# Shaping an antibody against a stress-response A/B barrel protein

Our target is the stress-response A/B barrel domain-containing protein from Aeromicrobium.

Here is its sequence, whose residues I name without a prefix: MTQVVHTVLFELDPEQPDAVDAAVDALRALRSLPGVISMTVGPNVSPEGLAQGYTHALVAVFGSAADRDHYLTAPEHVAAVELLQPCLRHVAVVDVDVDVDVEA

And here is the starting antibody Fv, numbered sequentially along its heavy (H:) and light (L:) chains: VH: QVQLVQSGAEVKKPGASVKVSCKASGYTFTHFIMHWVRQAPGQGLEWMGYILTFQDAPKYNEKFRGKATMTSDTSASTAYMELSSLRSDDTAVYYCARSHLLVRTFDYWGQGTTVTVSS VL: DIVMTQSPSTLSASVGDRVTITCKASQDVRYQLAWYQQKPGKAPKLLISDGSYLQSGVPSRFSGSGSGTEFTLTISSLQPDDFATYFCQQLYSSPYTFGQGTKLEIK

The two are predicted to dock like this:
Amino acid sequence: MTQVVHTVLFELDPEQPDAVDAAVDALRALRSLPGVISMTVGPNVSPEGLAQGYTHALVAVFGSAADRDHYLTAPEHVAAVELLQPCLRHVAVVDVDVDVDVEA
Amino acid sequence: QVQLVQSGAEVKKPGASVKVSCKASGYTFTHFIMHWVRQAPGQGLEWMGYILTFQDAPKYNEKFRGKATMTSDTSASTAYMELSSLRSDDTAVYYCARSHLLVRTFDYWGQGTTVTVSS
Amino acid sequence: DIVMTQSPSTLSASVGDRVTITCKASQDVRYQLAWYQQKPGKAPKLLISDGSYLQSGVPSRFSGSGSGTEFTLTISSLQPDDFATYFCQQLYSSPYTFGQGTKLEIK
Repeated sequence: MTQVVHTVLFELDPEQPDAVDAAVDALRALRSLPGVISMTVGPNVSPEGLAQGYTHALVAVFGSAADRDHYLTAPEHVAAVELLQPCLRHVAVVDVDVDVDVEA
Repeated sequence: QVQLVQSGAEVKKPGASVKVSCKASGYTFTHFIMHWVRQAPGQGLEWMGYILTFQDAPKYNEKFRGKATMTSDTSASTAYMELSSLRSDDTAVYYCARSHLLVRTFDYWGQGTTVTVSS
Repeated sequence: DIVMTQSPSTLSASVGDRVTITCKASQDVRYQLAWYQQKPGKAPKLLISDGSYLQSGVPSRFSGSGSGTEFTLTISSLQPDDFATYFCQQLYSSPYTFGQGTKLEIK
């Protein structure tokens, strides 16, 4: 069983706080979409000084690459991206495959 | 290798229509959106709109609404743009270009399709 | 529509020169600006995304800066391959408008 850990780092514009809040709320609502095992969206609270300008992160776990692919094209995801795009300065995405044992 | 290959040059008379194709390869077609850009002879670049390939859902620059019709065929990894009621000022090179849904810079472009409208 | 105005429209320079091209937006586009290079008879090529991020495979002599309404593309030491037309494009608000272009010519 290969799950996908989908990590997204956002640099969101601090001069648009209402737009940022709306985009984060829309992203959090995507947790209820089919194939999403877990999802966390929130501000970067790291104290290490290595944020590289990234202000927020989304970390999601999908049951499969197919689940991740269906999520990326879902209408709710498209709607969240439209809210995000005007306040997005920069983004980085890393997807990692994770093999898990499945118990019957 | 990402590649966008467009259909060949077209010569049309005023009032005709033309359909330009853009065949994608080297990536998952439905993970990106496809834009269309025109460049009239000796002129700059003009964004015409895009198609959400995975939904076959276009978004037009209002200047081209009713002139251009954008569609996609996911089984063929191909985007199309049809221009109707051609006039001489529709003479241009038409490019397809892809972008990600989230980051909408045009990282790969087709080679362009020259459409010439003359009587 | 957001109007993108480039200056200069034409720039003559010699190999080795430092050149700067400016792009001004009619309203705030935050960081959402791209720069493209176009040679005659060819499709445009992406150089810079999000105002300042250099596209993979683009020489490091190219750099972008700015935000809001004013952006610059800089070529630190002009090479023969750099003689082309350069376009900016805002990607903040549809329609995603381009600047009118800057033609960089050999002196």

All the structures and binding effects I describe are computed, and it would take experiments to confirm them.

## CDR-L1 and CDR-H2

We begin by evaluating L:Y31->W, which is predicted neither to help nor to hurt binding. In CDR-L1, the tyrosine rests against target R89, and the larger tryptophan also reaches D13, C87 and L88. But L:Q32 loses its hydrogen bond to the L88 backbone, and H:L102 loses touch with V91, so gains and losses may cancel. The starting design remains the current lead.

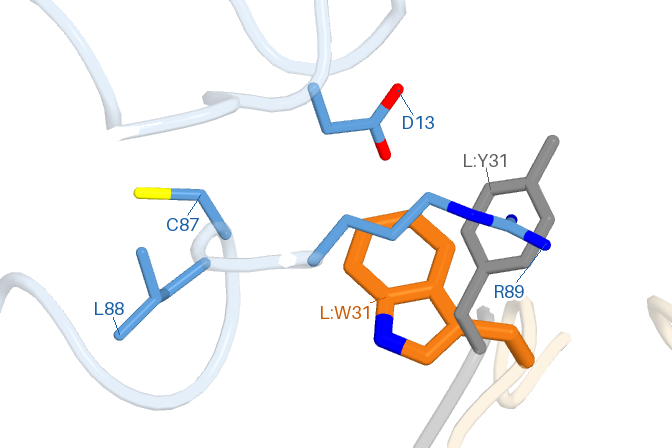
L:Y31->W beside target D13, C87, L88 and R89, with the old side chain gray, the new one orange and target residues blue. These views use one predicted model apiece and draw its polar contacts as dashes; only those that persist from model to model count as bonds in the text.

Here's my read on H:F54->L: probably a loss in predicted affinity. This CDR-H2 phenylalanine spans target T73 and V78, whereas leucine reaches only T73. Across the interface, L:Q32 also loses a hydrogen bond to Q85. Either loss could contribute, and we keep the phenylalanine.

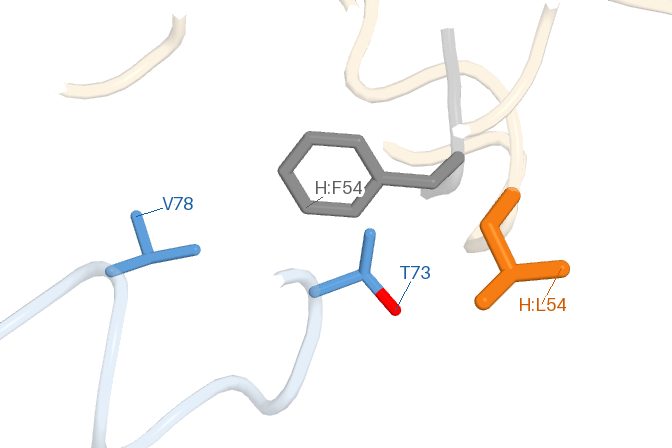
H:F54->L with target T73 and V78.

My guess, from the prediction, is that L:Q32->K strengthens binding. The CDR-L1 glutamine hydrogen-bonds to target Q85 and to the backbones of Q85 and L88. Lysine keeps only the L88 bond in this model. Meanwhile, Q85 trades a hydrogen bond with the L:L91 backbone for one with the H:L102 backbone. Perhaps that seats CDR-H3 better, though the contacts alone don't make the gain obvious. This design becomes the current lead.

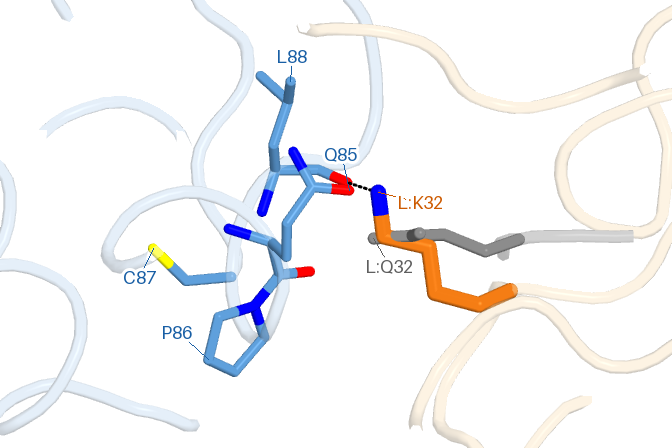
L:Q32->K with target Q85, P86, C87 and L88.

## The heavy-chain loops and the target's helical surface

Seemingly, the H:R104->K design's computed affinity is far lower than that of the current lead. The CDR-H3 arginine forms a salt bridge with target E82 and lies against Q85. Lysine hydrogen-bonds to Q85 but gives up the bridge. Both are positively charged, so I infer that E82 needs the reach and shape of arginine's flat guanidinium group. Arginine stays.

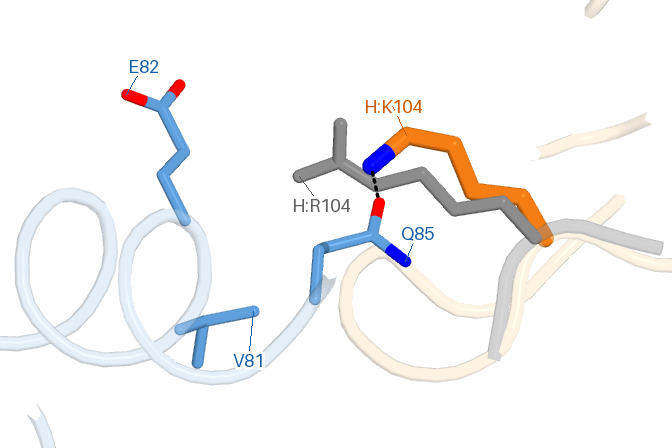
H:R104->K with target V81, E82 and Q85.

After H:F54->Q + H:Q55->F, the binder is expected to hold the target more loosely than the current lead does. In effect, the aromatic ring moves one step along CDR-H2. Position 54 keeps T73 and loses V78, while position 55, previously only grazing the target, settles against P75 and V78. H:L102 also loses contact with V91. We can't separate the two substitutions, and neither is kept.

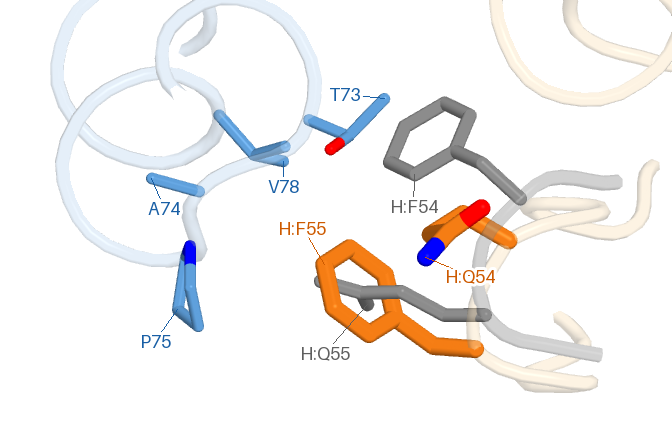
H:F54->Q + H:Q55->F with target T73, A74, P75 and V78.

The next change is H:L102->F, and the modelled hold on the target is looser. This CDR-H3 leucine nestles among target V81, L84, L88 and V91. Phenylalanine keeps the backbone hydrogen bond to Q85 but exchanges V91 for H77, and L:Y53 loses a hydrogen bond to E11. A branched aliphatic side chain may fit this hydrophobic patch better than a broad ring. We keep leucine.

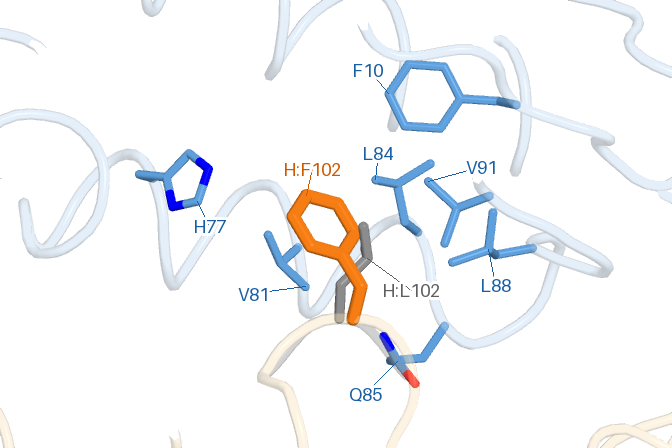
H:L102->F with target F10, H77, V81, L84, Q85, L88 and V91.

We evaluate H:F54->L again, now with L:K32 present, and it hurts predicted binding. Once more leucine touches T73 but falls short of V78, and this time the bond between L:Y53 and E11 disappears. In both backgrounds a light-chain hydrogen bond suffers, which suggests that leucine shifts how the antibody sits. The current lead stands.

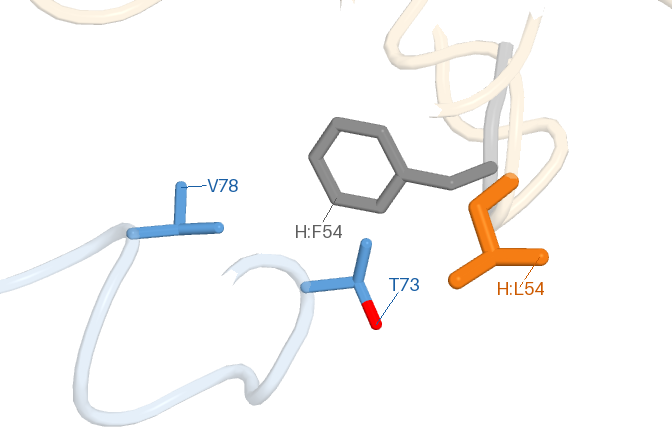
H:F54->L with target T73 and V78.

My read on H:F54->S + H:H100->S is a probable gain in computed affinity. Serine at 54 contacts T73 without reaching V78, and H:H31 picks up target L72. Position 100, in CDR-H3, makes no lasting target contact before or after. These contacts don't explain the gain well. A smaller residue at 100 might let the loop settle differently, but this design can't assign the credit. Both serines go into the current lead.

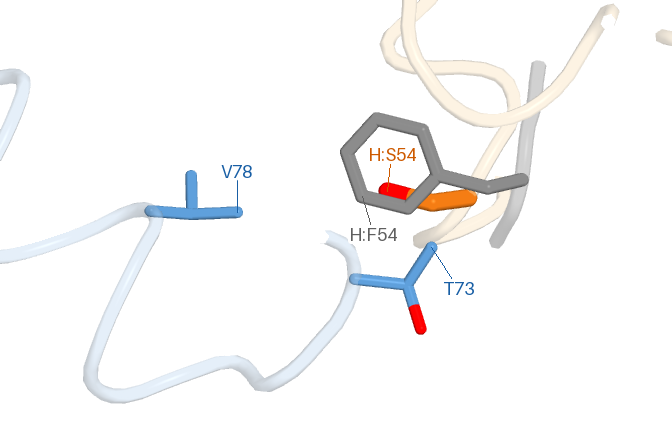
H:F54->S with target T73 and V78.

## Around target E82 and V78

Going by the model, my guess is that L:S94->Y strengthens binding. The CDR-L3 serine has no stable contact with the target. Tyrosine is long enough to lie against E82 and hydrogen-bond to it, giving the partner of H:R104 further support, which plausibly explains the gain. Elsewhere, H:L52 meets V78 and L:D50 meets R89, while H:H31 leaves L72 and L:Y31 loses a hydrogen bond to R89. This is now the current lead.

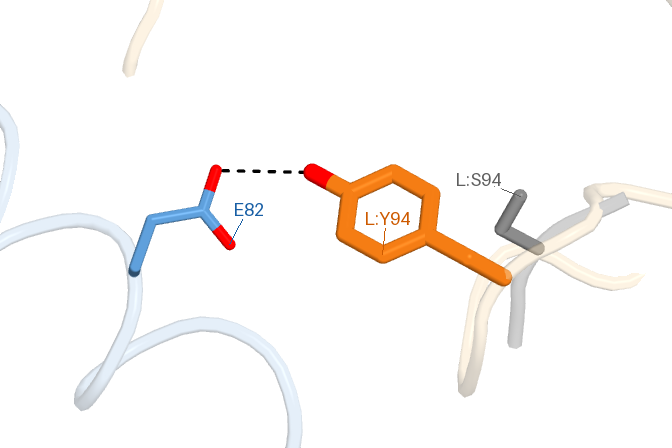
L:S94->Y with target E82.

The H:R104->N + L:Y92->H design seems to have far lower predicted affinity than the current lead. Short, neutral asparagine loses the E82 salt bridge and only brushes Q85. In CDR-L3, histidine gives up the tyrosine's contact with P86. H:L52 and H:L101 both come away from V78, and L:R30 loses a salt bridge to E15. Given the lysine result, I suspect the missing arginine, although position 92 may contribute. Neither substitution is kept.

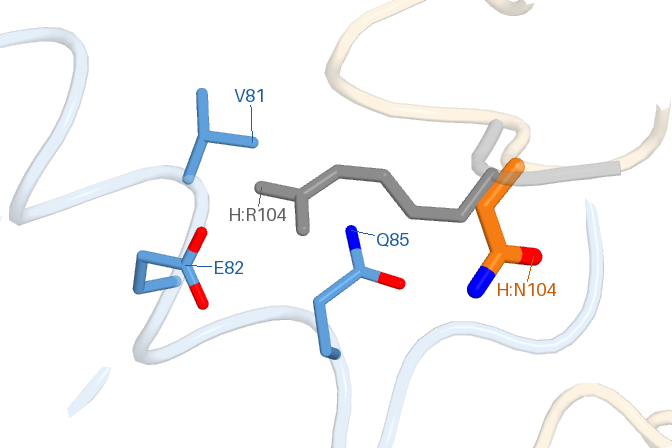
H:R104->N with target V81, E82 and Q85.

After H:S54->F, the modelled binder holds on about as tightly as the current lead does. The restored ring regains V78, but H:L52 loses that same residue and H:L102 loses V91. So a ring here is dispensable in this background, and reach alone can't explain why leucine fares poorly. It also hints that the earlier paired gain owes more to H:H100->S, though we never see that substitution alone. Serine stays.

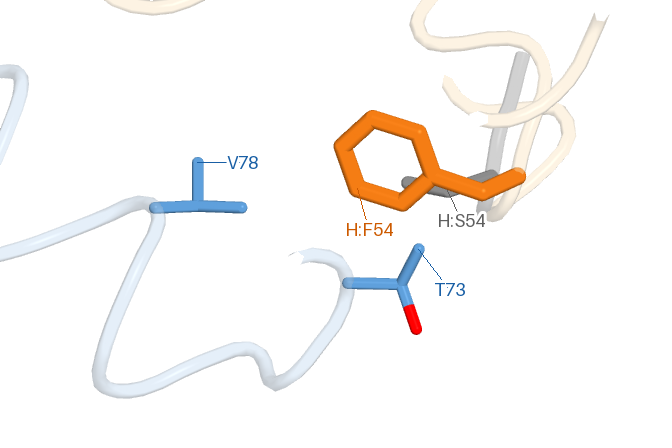
H:S54->F with target T73 and V78.

## CDR-L2 and the CDR3 loops

Now the change is L:S52->I, and the predicted hold is looser. Both serine and isoleucine merely skim target R89 from CDR-L2, and nothing else is gained or lost. The contacts leave this result unexplained, and we keep serine.

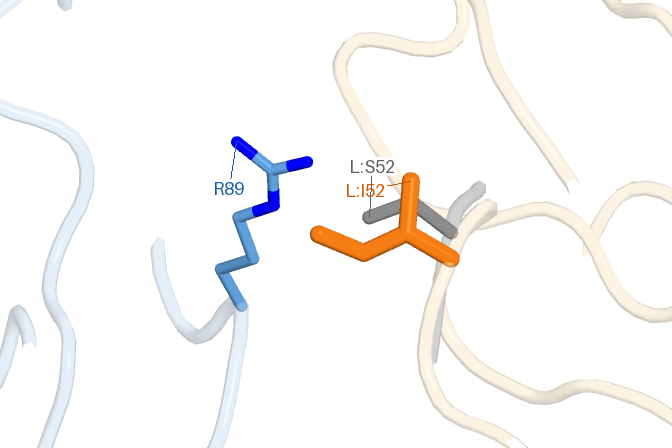
L:S52->I with target R89.

Next we evaluate H:R104->H + L:S52->T, which hurts computed binding badly. Histidine stays against Q85 but makes no salt bridge with E82, while threonine, like serine, hardly reaches R89. H:L101 loses V78 and V81, and Q85 switches its hydrogen bond from the H:L102 backbone back to that of L:L91. The substitutions aren't separated, but every design replacing this arginine loses the bridge and suffers a large predicted loss. The current lead is unchanged.

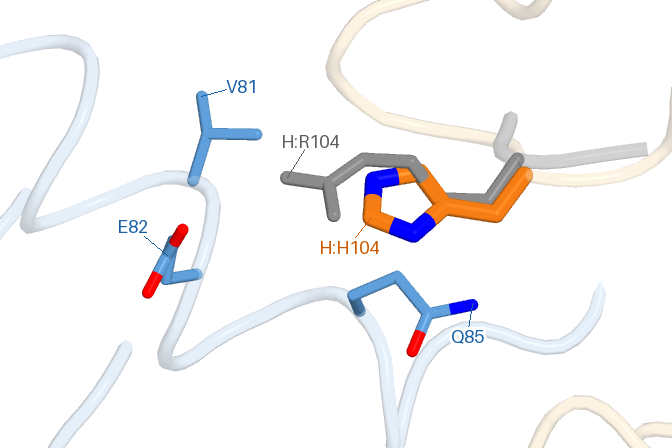
H:R104->H with target V81, E82 and Q85.

Here's how I read H:L101->I: probably a loss in modelled affinity. Both isomers sit against target V78 and V81 from CDR-H3, so the contacts offer no explanation. Isoleucine branches closer to the backbone, which might strain the loop or make the fit less snug. We keep leucine.

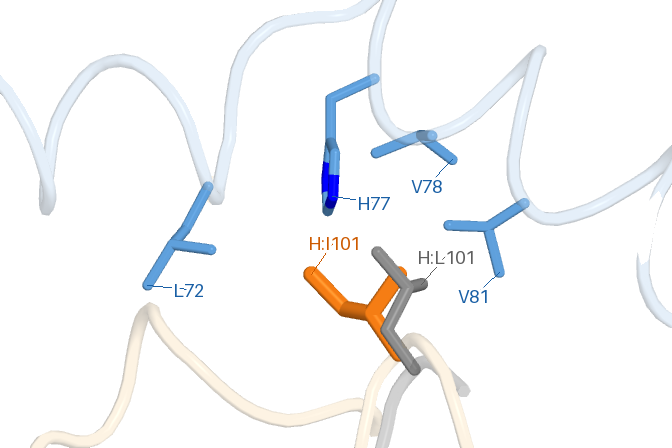
H:L101->I with target L72, H77, V78 and V81.

My guess, following the calculation, is that L:D50->R weakens binding greatly. The CDR-L2 aspartate lies against target R89. Arginine hydrogen-bonds to H90 instead, while H:L101 loses V81, L:R30 loses its bridge to E15 and L:Y53 loses its bond to E11. A bulky positive residue near positive R89 may push the interface out of register. Aspartate stays.

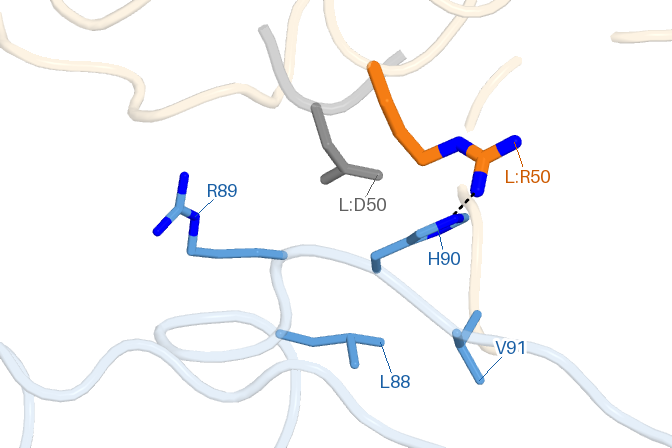
L:D50->R with target L88, R89, H90 and V91.

Seemingly, the L:Y92->F + L:Y94->R design's predicted affinity is lower than the current lead's. Arginine at 94 makes a salt bridge with E82 in place of tyrosine's hydrogen bond and close fit, and phenylalanine at 92 only grazes P86. New hydrogen bonds to Q16 and R89 appear, but H:L101 loses V81, L:R30 loses its E15 bridge and L:K32 loses a bond it has by now formed to the Q85 backbone. The new salt bridge apparently can't offset these losses. We can't blame either substitution alone, and we keep neither.

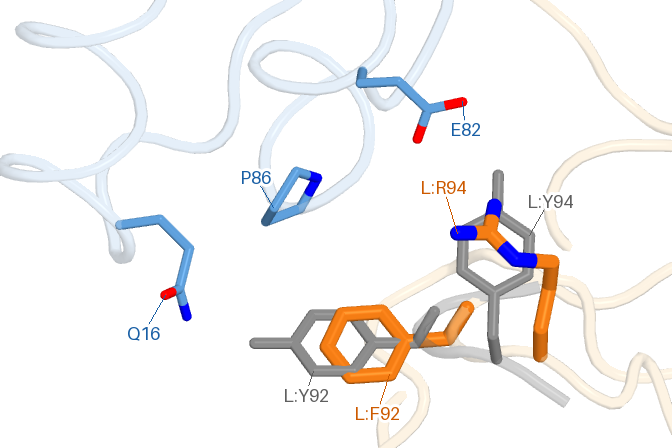
L:Y92->F + L:Y94->R with target Q16, E82 and P86.

## The interface as a whole

The best design overall carries H:F54->S + H:H100->S + L:Q32->K + L:S94->Y. It is predicted to bind far better than the starting antibody, and its interface is modelled with confidence.

Here is its sequence: VH: QVQLVQSGAEVKKPGASVKVSCKASGYTFTHFIMHWVRQAPGQGLEWMGYILTSQDAPKYNEKFRGKATMTSDTSASTAYMELSSLRSDDTAVYYCARSSLLVRTFDYWGQGTTVTVSS VL: DIVMTQSPSTLSASVGDRVTITCKASQDVRYKLAWYQQKPGKAPKLLISDGSYLQSGVPSRFSGSGSGTEFTLTISSLQPDDFATYFCQQLYSYPYTFGQGTKLEIK

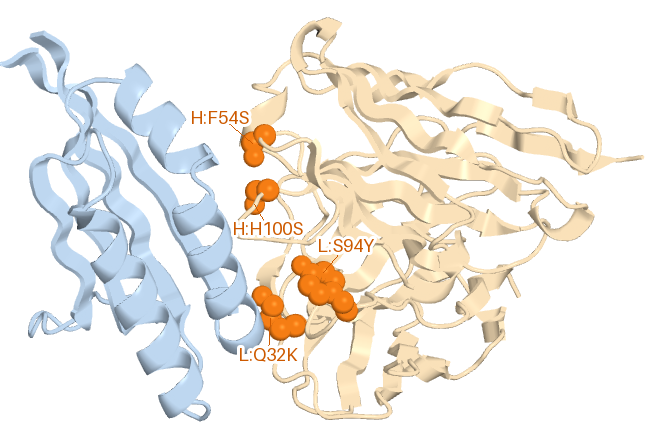
The whole final complex, with the target pale blue, the binder pale orange and side chains that differ from the start as orange spheres.

So what does this target want from a binder? Most clearly, the predictions favor arginine at H:104 to bridge to E82, supported by hydrogen bonds from the tyrosines L:Y94 and H:Y50. They favor leucines at H:101 and H:102 for the hydrophobic surface of V78, V81, L88 and V91.

On the light chain, they favor lysine at L:32 for the backbone of Q85 and L88, aspartate at L:50 beside R89, and a small serine at L:52. The best design also retains L:Y92 against P86, L:R30 bridging to D13 and E15, and L:Y53 bonded to E11, though no design isolates their contributions. With serine at H:100, either serine or phenylalanine serves at H:54.

The predictions argue most strongly against replacing H:R104, even with lysine, and against putting arginine at L:50. They also disfavor isoleucine at H:101 or L:52, phenylalanine at H:102 and leucine at H:54. On this surface, even a conservative substitution can cost predicted affinity, so match a side chain's shape as carefully as its charge or hydrophobicity.